Biochemist: The target is the MGS-like domain of the carbamoyl phosphate synthase large chain from Methanothermobacter thermautotrophicus, and the binder is a nanobody, numbered sequentially along its chain.

Target: MDLLNEGKVFISVRDQDKDKIADIVKKADELGFRIMATRGTARAVSDIADIEVVRKVSQGSPNIRDAILDGEVGLIINTPSGKQSADDGYLIRRMAVELGIPYVTTLAGARAALNAIEAVRMGKITVKSLDEYHGM

Starting nanobody: QVQLVESGGGLVQAGGSLRLSCAASGSILGYNLRGWYRQAPGKQRELVATILTTGSTYYADSVKGRFTISRDNAKNTVYLQMNSLKPEDTAVYYCRHVEYLGFLKRGYWGQGTQVTVSS

The two are predicted to dock like this:
């Protein structure tokens, strides 16, 4: 059984967002996510965390579709550029919906999602700590 | 928890067929990914076929047209029908089951079943 809360986050953002995601990448890394990104996004944040570069679907295997089908991706952050293939974005979004994987399209949404994950983990830690004291 | 029971592996001549089964038991959640992977000696484990809760299917290029993944929801069982088998299909085949609960996921692997295709 794979460990809970230890998965990959896929990040692919439009050019104008690339210098605005450092806090998102730091937070995902601090939460224990492995970070996957498309090449352009990975270059923008490679000095912040270890980044796995992943191909777009149109670029062959292995690509982001393969990673989603592996069951390793637990969060998708994709801000659309308007120039990207609509087919790639549509496929990834459809797969996320079919699998119930959180899919966020704004930086505000990405921050909110990571804060929600942190809050769930804090509640999980708090419940465990109370259980330990109760057993005393 | 989900328990996976694999069956159907064995030795077969090239051009033959096998059907693998993977029965899942225990508490199964709504959103899931079910599939088959294989690993040949000295190689990395690779995706063979996937079926989603919706019935959508995906196949590795090397098996398209020869292999078919299907499910029987009443039995919580996923099948891999393998036709026109080649020696290159020789590997240990693993059943995969992944469940998603919002930001949480649970993944399970079967113990593997050997498929050997002789020339």

What does the site look like?

Structural biologist: The target offers hydrophobic residues such as Leu69, Leu99, Pro102 and Ile117, interspersed with acidic Asp2, Asp70 and Glu98. All structures and binding effects here are predictions from modelled interfaces, with nothing measured. Each trial alters the working design, the best so far.

Biochemist: Rate T54K, S56Q and F103I together as positive, negative or null for predicted affinity.

Structural biologist: Strongly negative. The binder's Thr54 and Ser56 meet target Glu98, while its Phe103 covers target Pro102, Ala113, Ala116 and Ile117. The variant has no reliable pose. Longer side chains may crowd Glu98, but the swaps can't be judged separately.

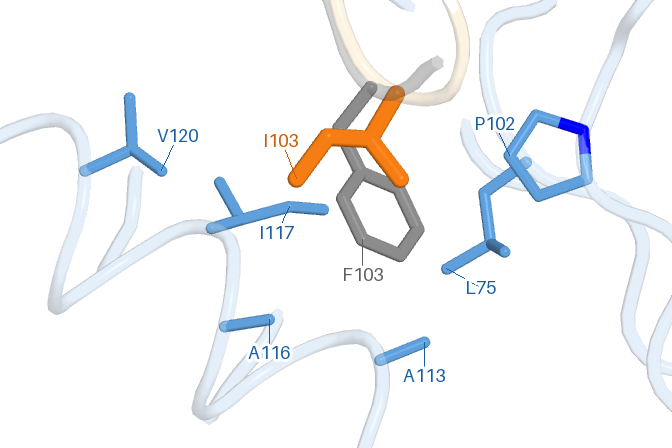
Binder swap F103I near target Pro102 and Ile117, with the old side chain gray, the new one orange and target residues blue. Only one of the repeated predictions is pictured each time, with dashes for its possible hydrogen bonds; only those that persist from model to model count as bonds in the text.

Biochemist: Is Y31Q, Y58S, F103L predicted to bind more weakly or more strongly?

Structural biologist: Probably neither, so the working design stays. The binder's Gln31 hydrogen-bonds to the backbone of target Val97 and Glu98, and its Leu103 keeps much of phenylalanine's hydrophobic contact. However, binder residue 58 loses target Arg65, and Ser56 loses its bond to target Glu98. Gains and losses may cancel.

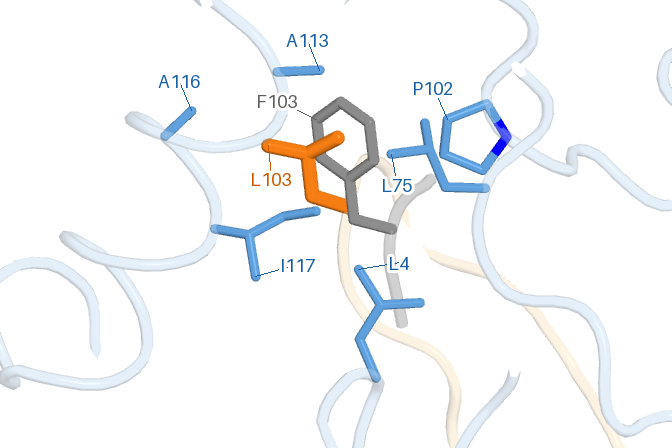
Binder swap F103L near target Pro102, Ala116 and Ile117.

Biochemist: If I order T50W with S56D, should I expect better or worse binding?

Structural biologist: Much worse, by prediction. Tryptophan is bulky for the spot where binder Thr50 touches target Leu69, and aspartate puts a negative charge beside target Glu98. Either could explain why no convincing complex emerges.

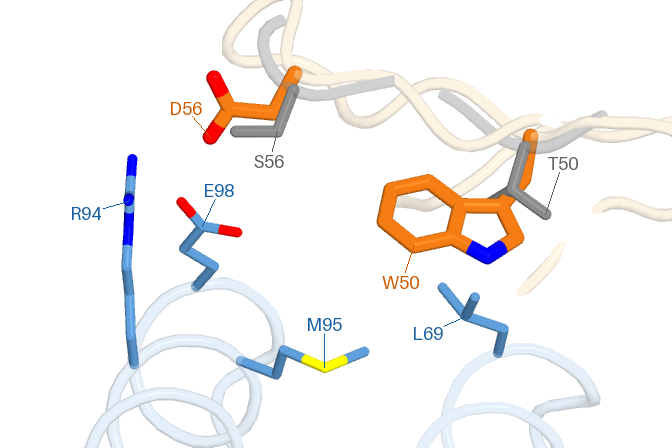
Binder swaps T50W and S56D laid onto the earlier design's pose, near target Leu69 and Glu98.

Biochemist: How do T50L, Y58Q and G107R rate for computed affinity?

Structural biologist: Strongly negative. The binder's Thr50 and Tyr58 both rest on target Leu69, and its Gly107 makes a backbone hydrogen bond with target Asp2. Reshaping the Leu69 contact from both sides may be costly, though the new pose is too uncertain to tell.

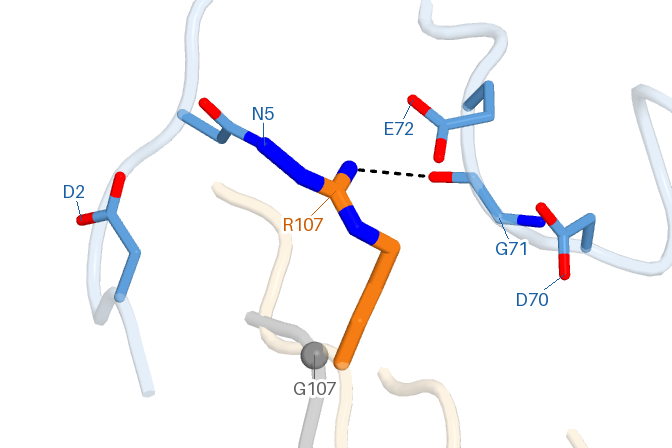
Binder swap G107R near target Asp2, Asp70 and Glu72.

Biochemist: Weaker or stronger in the model with L52R, R106Y and Y108R?

Structural biologist: Far weaker. The binder's Leu52 lies against target Glu98 and Leu99, Arg106 grazes target Leu4, and Tyr108 touches target Met1. Putting charges in place of hydrophobic packing could be the trouble, but no dependable pose shows it.

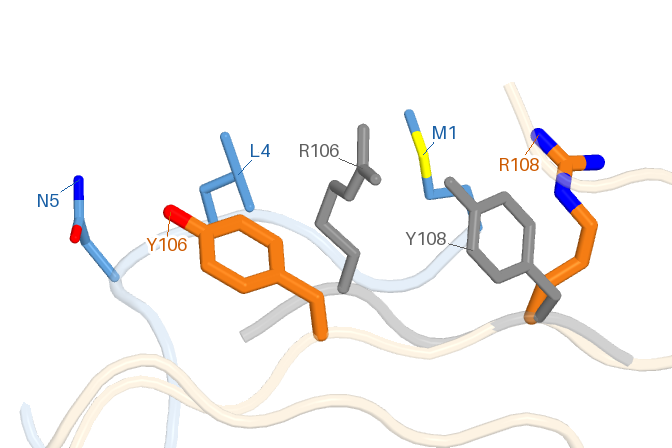
Binder swaps R106Y and Y108R laid onto the earlier design's pose, near target Met1, Leu4 and Asn5.

Biochemist: Would L33N with S56D be expected to bind better or worse?

Structural biologist: Much worse, with no settled pose. The binder's Leu33, in CDR1, spans target Leu69 and Leu99, poor company for polar asparagine. Aspartate again faces target Glu98, so both swaps are suspect.

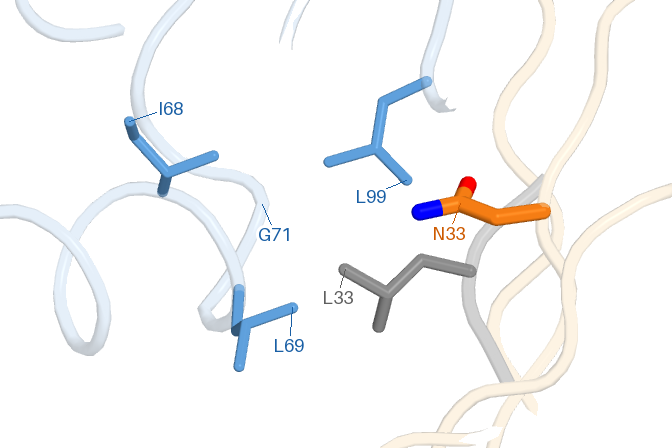
Binder swap L33N near target Leu69 and Leu99.

Biochemist: Rate Y58F with V98T for predicted affinity.

Structural biologist: Strongly negative. The binder's Tyr58, against target Arg65 and Leu69, loses only a hydroxyl, and its Val98 merely brushes target Gly71. Those contacts don't explain why the pose becomes unreliable.

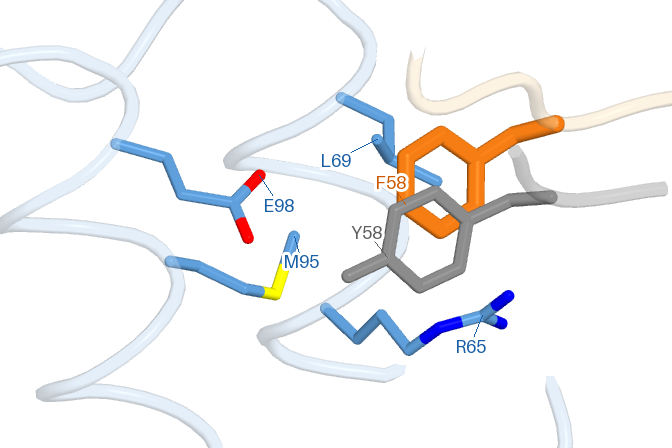
Binder swap Y58F near target Arg65, Leu69 and Met95.

Biochemist: Does F103D with G107K come out weaker or stronger?

Structural biologist: Roughly equal in predicted binding, and the working design stays. The pose shifts, and binder Asp103 gives up the hydrophobic patch around target Ile117. The binder's Lys107 forms salt bridges with target Asp2 and Glu72, and its Arg96 gains one with target Asp70. Charge pairing may offset the lost packing.

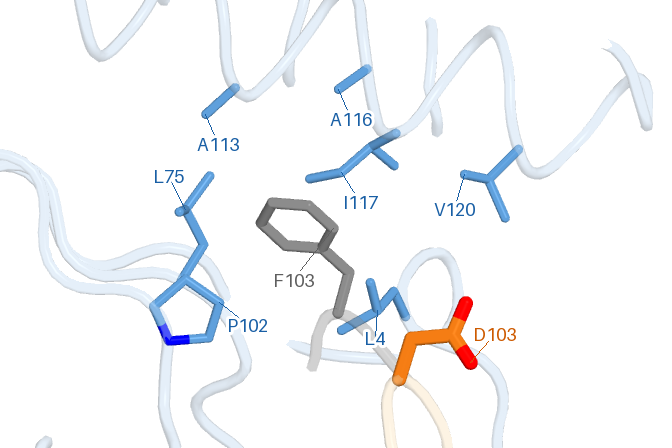
Binder swap F103D near target Pro102, Ile117 and Val120.

Biochemist: Suppose I order L52K, Y58R, L104M. Better or worse?

Structural biologist: Predicted binding drops sharply, and no clear pose remains. The binder's Leu104 has no steady contact to lose. Its Leu52 and Tyr58 do, and their replacements bring charges toward target Leu99, Leu69 and the already positive Arg65, a plausible cost.

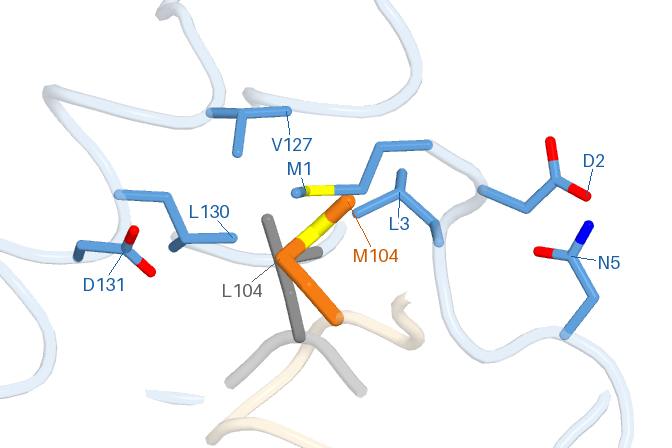
Binder swap L104M near target Asp2, Leu3 and Asn5.

Biochemist: Positive, negative or null for L33M, S56E and Y58F?

Structural biologist: Negative for computed affinity, with an uncertain pose. Binder residues 33 and 58 stay hydrophobic beside target Leu69, but glutamate replaces the serine that bonds to target Glu98. Repulsion would fit the aspartate trials too, though none isolates it.

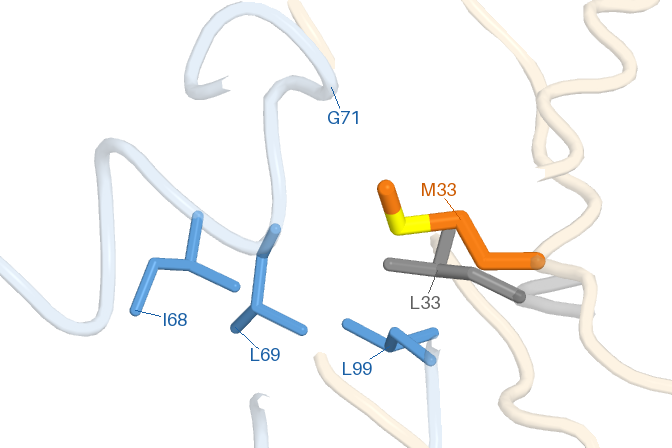
Binder swap L33M near target Leu69 and Leu99.

Biochemist: Is R96N with G102A modelled as weaker or stronger?

Structural biologist: Far weaker. Asparagine can't keep the salt bridge from binder Arg96 to target Asp2, while binder Gly102 only skims target Gly100 and Pro102. The lost charge is a reasonable suspect, without a trustworthy pose to confirm it.

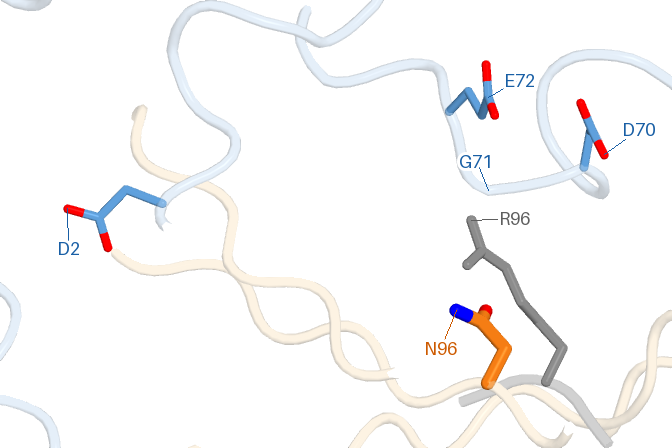
Binder swap R96N near target Asp2, Asp70 and Glu72.

Biochemist: Should I expect better or worse binding from Y31I, R96N and G107Y?

Structural biologist: Much worse, and the model finds no firm placement. The Arg96 salt bridge goes again, binder Tyr31 no longer lays a ring on target Leu99 and Gly100, and a bulky side chain arrives by target Asp2. Any of these could contribute.

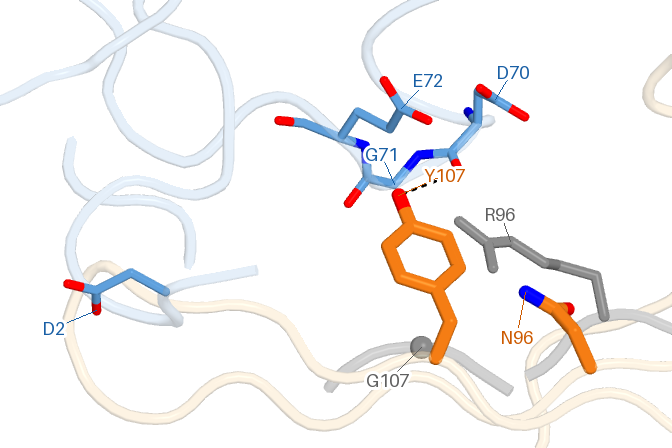
Binder swaps G107Y and R96N near target Asp2, Asp70 and Glu72.

Biochemist: Rate G30R with G102F for predicted affinity.

Structural biologist: Strongly positive, and this becomes the working design. Binder residue 30 has no steady contact before or after. In CDR3, Phe102 now covers target Pro102 and Ile117. The neighboring Phe103 leaves target Pro102 and Ala113 for Glu6 and Phe33, adding a backbone hydrogen bond with target Gly7. The extra ring seems to let the loop cover more surface, although neither swap is tried alone.

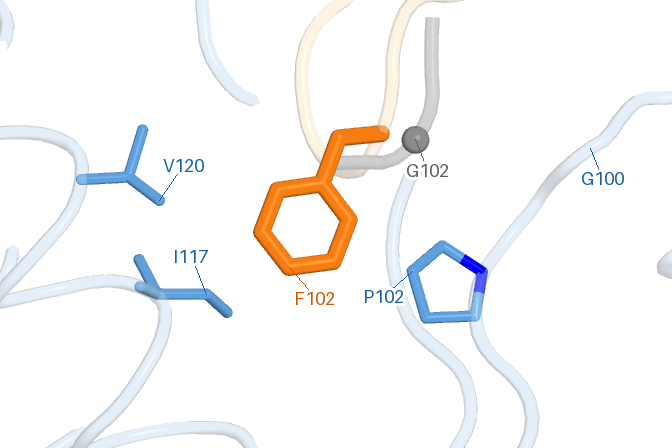
Binder swap G102F near target Pro102, Ile117 and Val120.

Biochemist: On that background, is Y58F, K105I, G107S predicted weaker or stronger?

Structural biologist: Stronger, and all three are carried forward. The binder's Phe58 adds target Met95 to Arg65 and Leu69. Its Ile105 keeps lysine's backbone bond with target Asn5 and trades target Glu72 for the hydrophobic Val73. Ser107 makes no steady contact, where glycine barely reached target Met1. Binder Arg96 and Tyr100 also gain hydrogen bonds to the backbone of target Asp70 and Ile68, respectively. Better packing is plausible, but Y58F also appears in earlier losing trials, so the credit stays with the set.

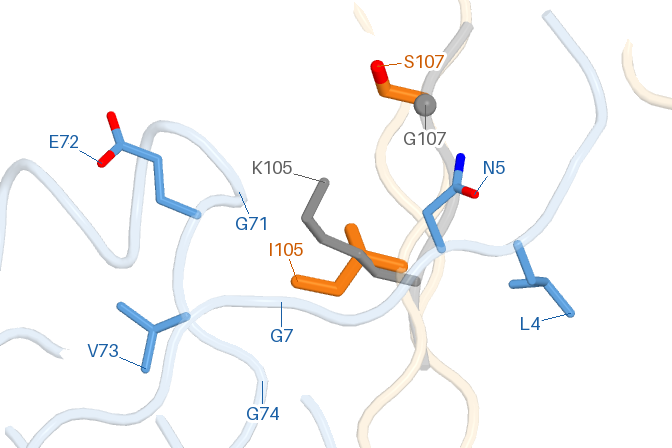
Binder swaps K105I and G107S near target Asn5, Gly71 and Val73.

Biochemist: If I order Y31R with R96I, is the forecast better or worse?

Structural biologist: Much worse predicted binding, with no credible pose. The binder loses Tyr31's ring against target Leu99, and isoleucine can't replace Arg96's hydrogen bond to the target Asp70 backbone. Every trial removing that arginine fares badly, though always alongside other swaps.

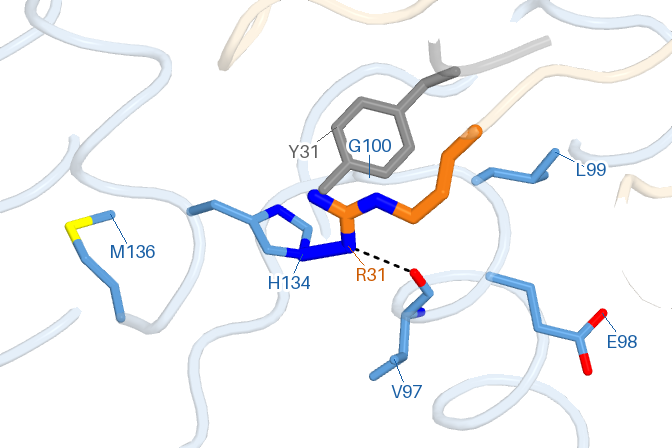
Binder swap Y31R near target Glu98, Leu99 and Gly100.

Biochemist: How do F58L and Y100L rate for computed affinity?

Structural biologist: Negative. The binder's Leu58 keeps target Leu69 but exchanges Arg65 and Met95 for the acidic Asp66 and Asp70. Its Leu100 still touches target Leu99 and Ile101, without tyrosine's bond to the Ile68 backbone. Binder Tyr31 also slips off target Leu99. New backbone bonds elsewhere apparently don't compensate.

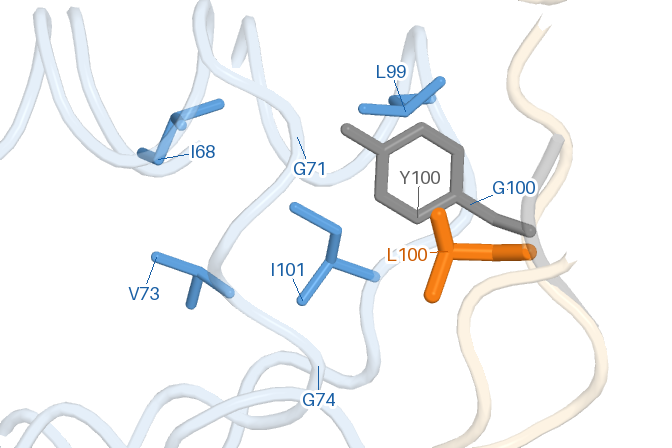
Binder swap Y100L near target Ile68, Leu99 and Ile101.

Biochemist: Would T54S with L104P be expected to bind more weakly or more strongly?

Structural biologist: Far more weakly, and the pose is unresolved. The binder's Thr54 both touches and hydrogen-bonds to target Glu98, and serine lacks its methyl. Its Leu104 now lies along target Leu4, Asn5 and Glu6, where proline might distort the backbone pairing on either side.

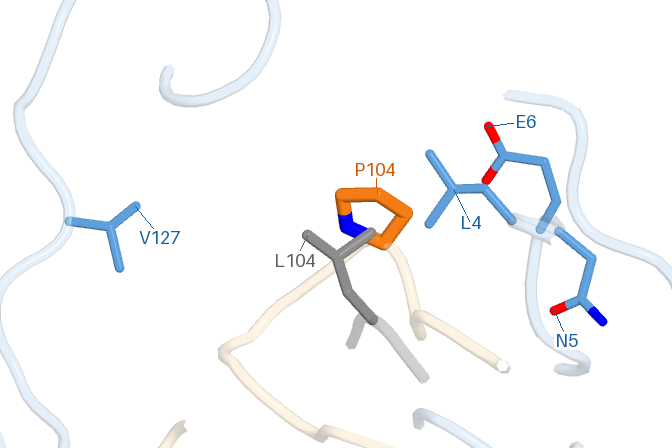
Binder swap L104P near target Leu4, Asn5 and Glu6.

Biochemist: Which design is best overall?

Structural biologist: The one carrying G30R, Y58F, G102F, K105I and G107S. Its modelled interface is confident, and its predicted binding is far better than at the start.

Final nanobody: QVQLVESGGGLVQAGGSLRLSCAASGSILRYNLRGWYRQAPGKQRELVATILTTGSTFYADSVKGRFTISRDNAKNTVYLQMNSLKPEDTAVYYCRHVEYLFFLIRSYWGQGTQVTVSS

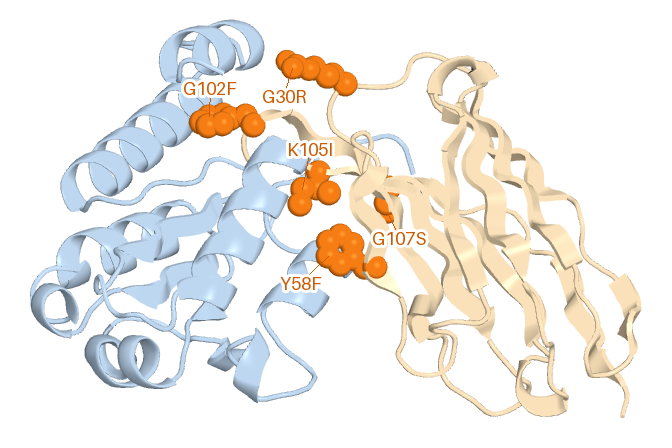
The final complex, with the target pale blue, the binder pale orange and side chains that differ from the start as orange spheres.

Biochemist: What does this target want from a binder?

Structural biologist: The predictions favor hydrophobic cover for target Leu69 and Leu99, supplied by the binder's Tyr31, Leu33, Leu52, Phe58 and Tyr100, with a compact Thr50. In CDR3, they favor phenylalanines at 102 and 103 around target Ile117, and Leu104 and Ile105 along target residues 4 to 7, supported by backbone hydrogen bonds. Small hydroxyl side chains at binder 54 and 56 suit target Glu98, while binder Tyr37 and Arg96 hold target Asp70.

They disfavor acids at binder 56, positive charges at 52, extra bulk at 50, proline at 104 and losing Arg96. Since every trial combines swaps, each of those preferences remains an inference.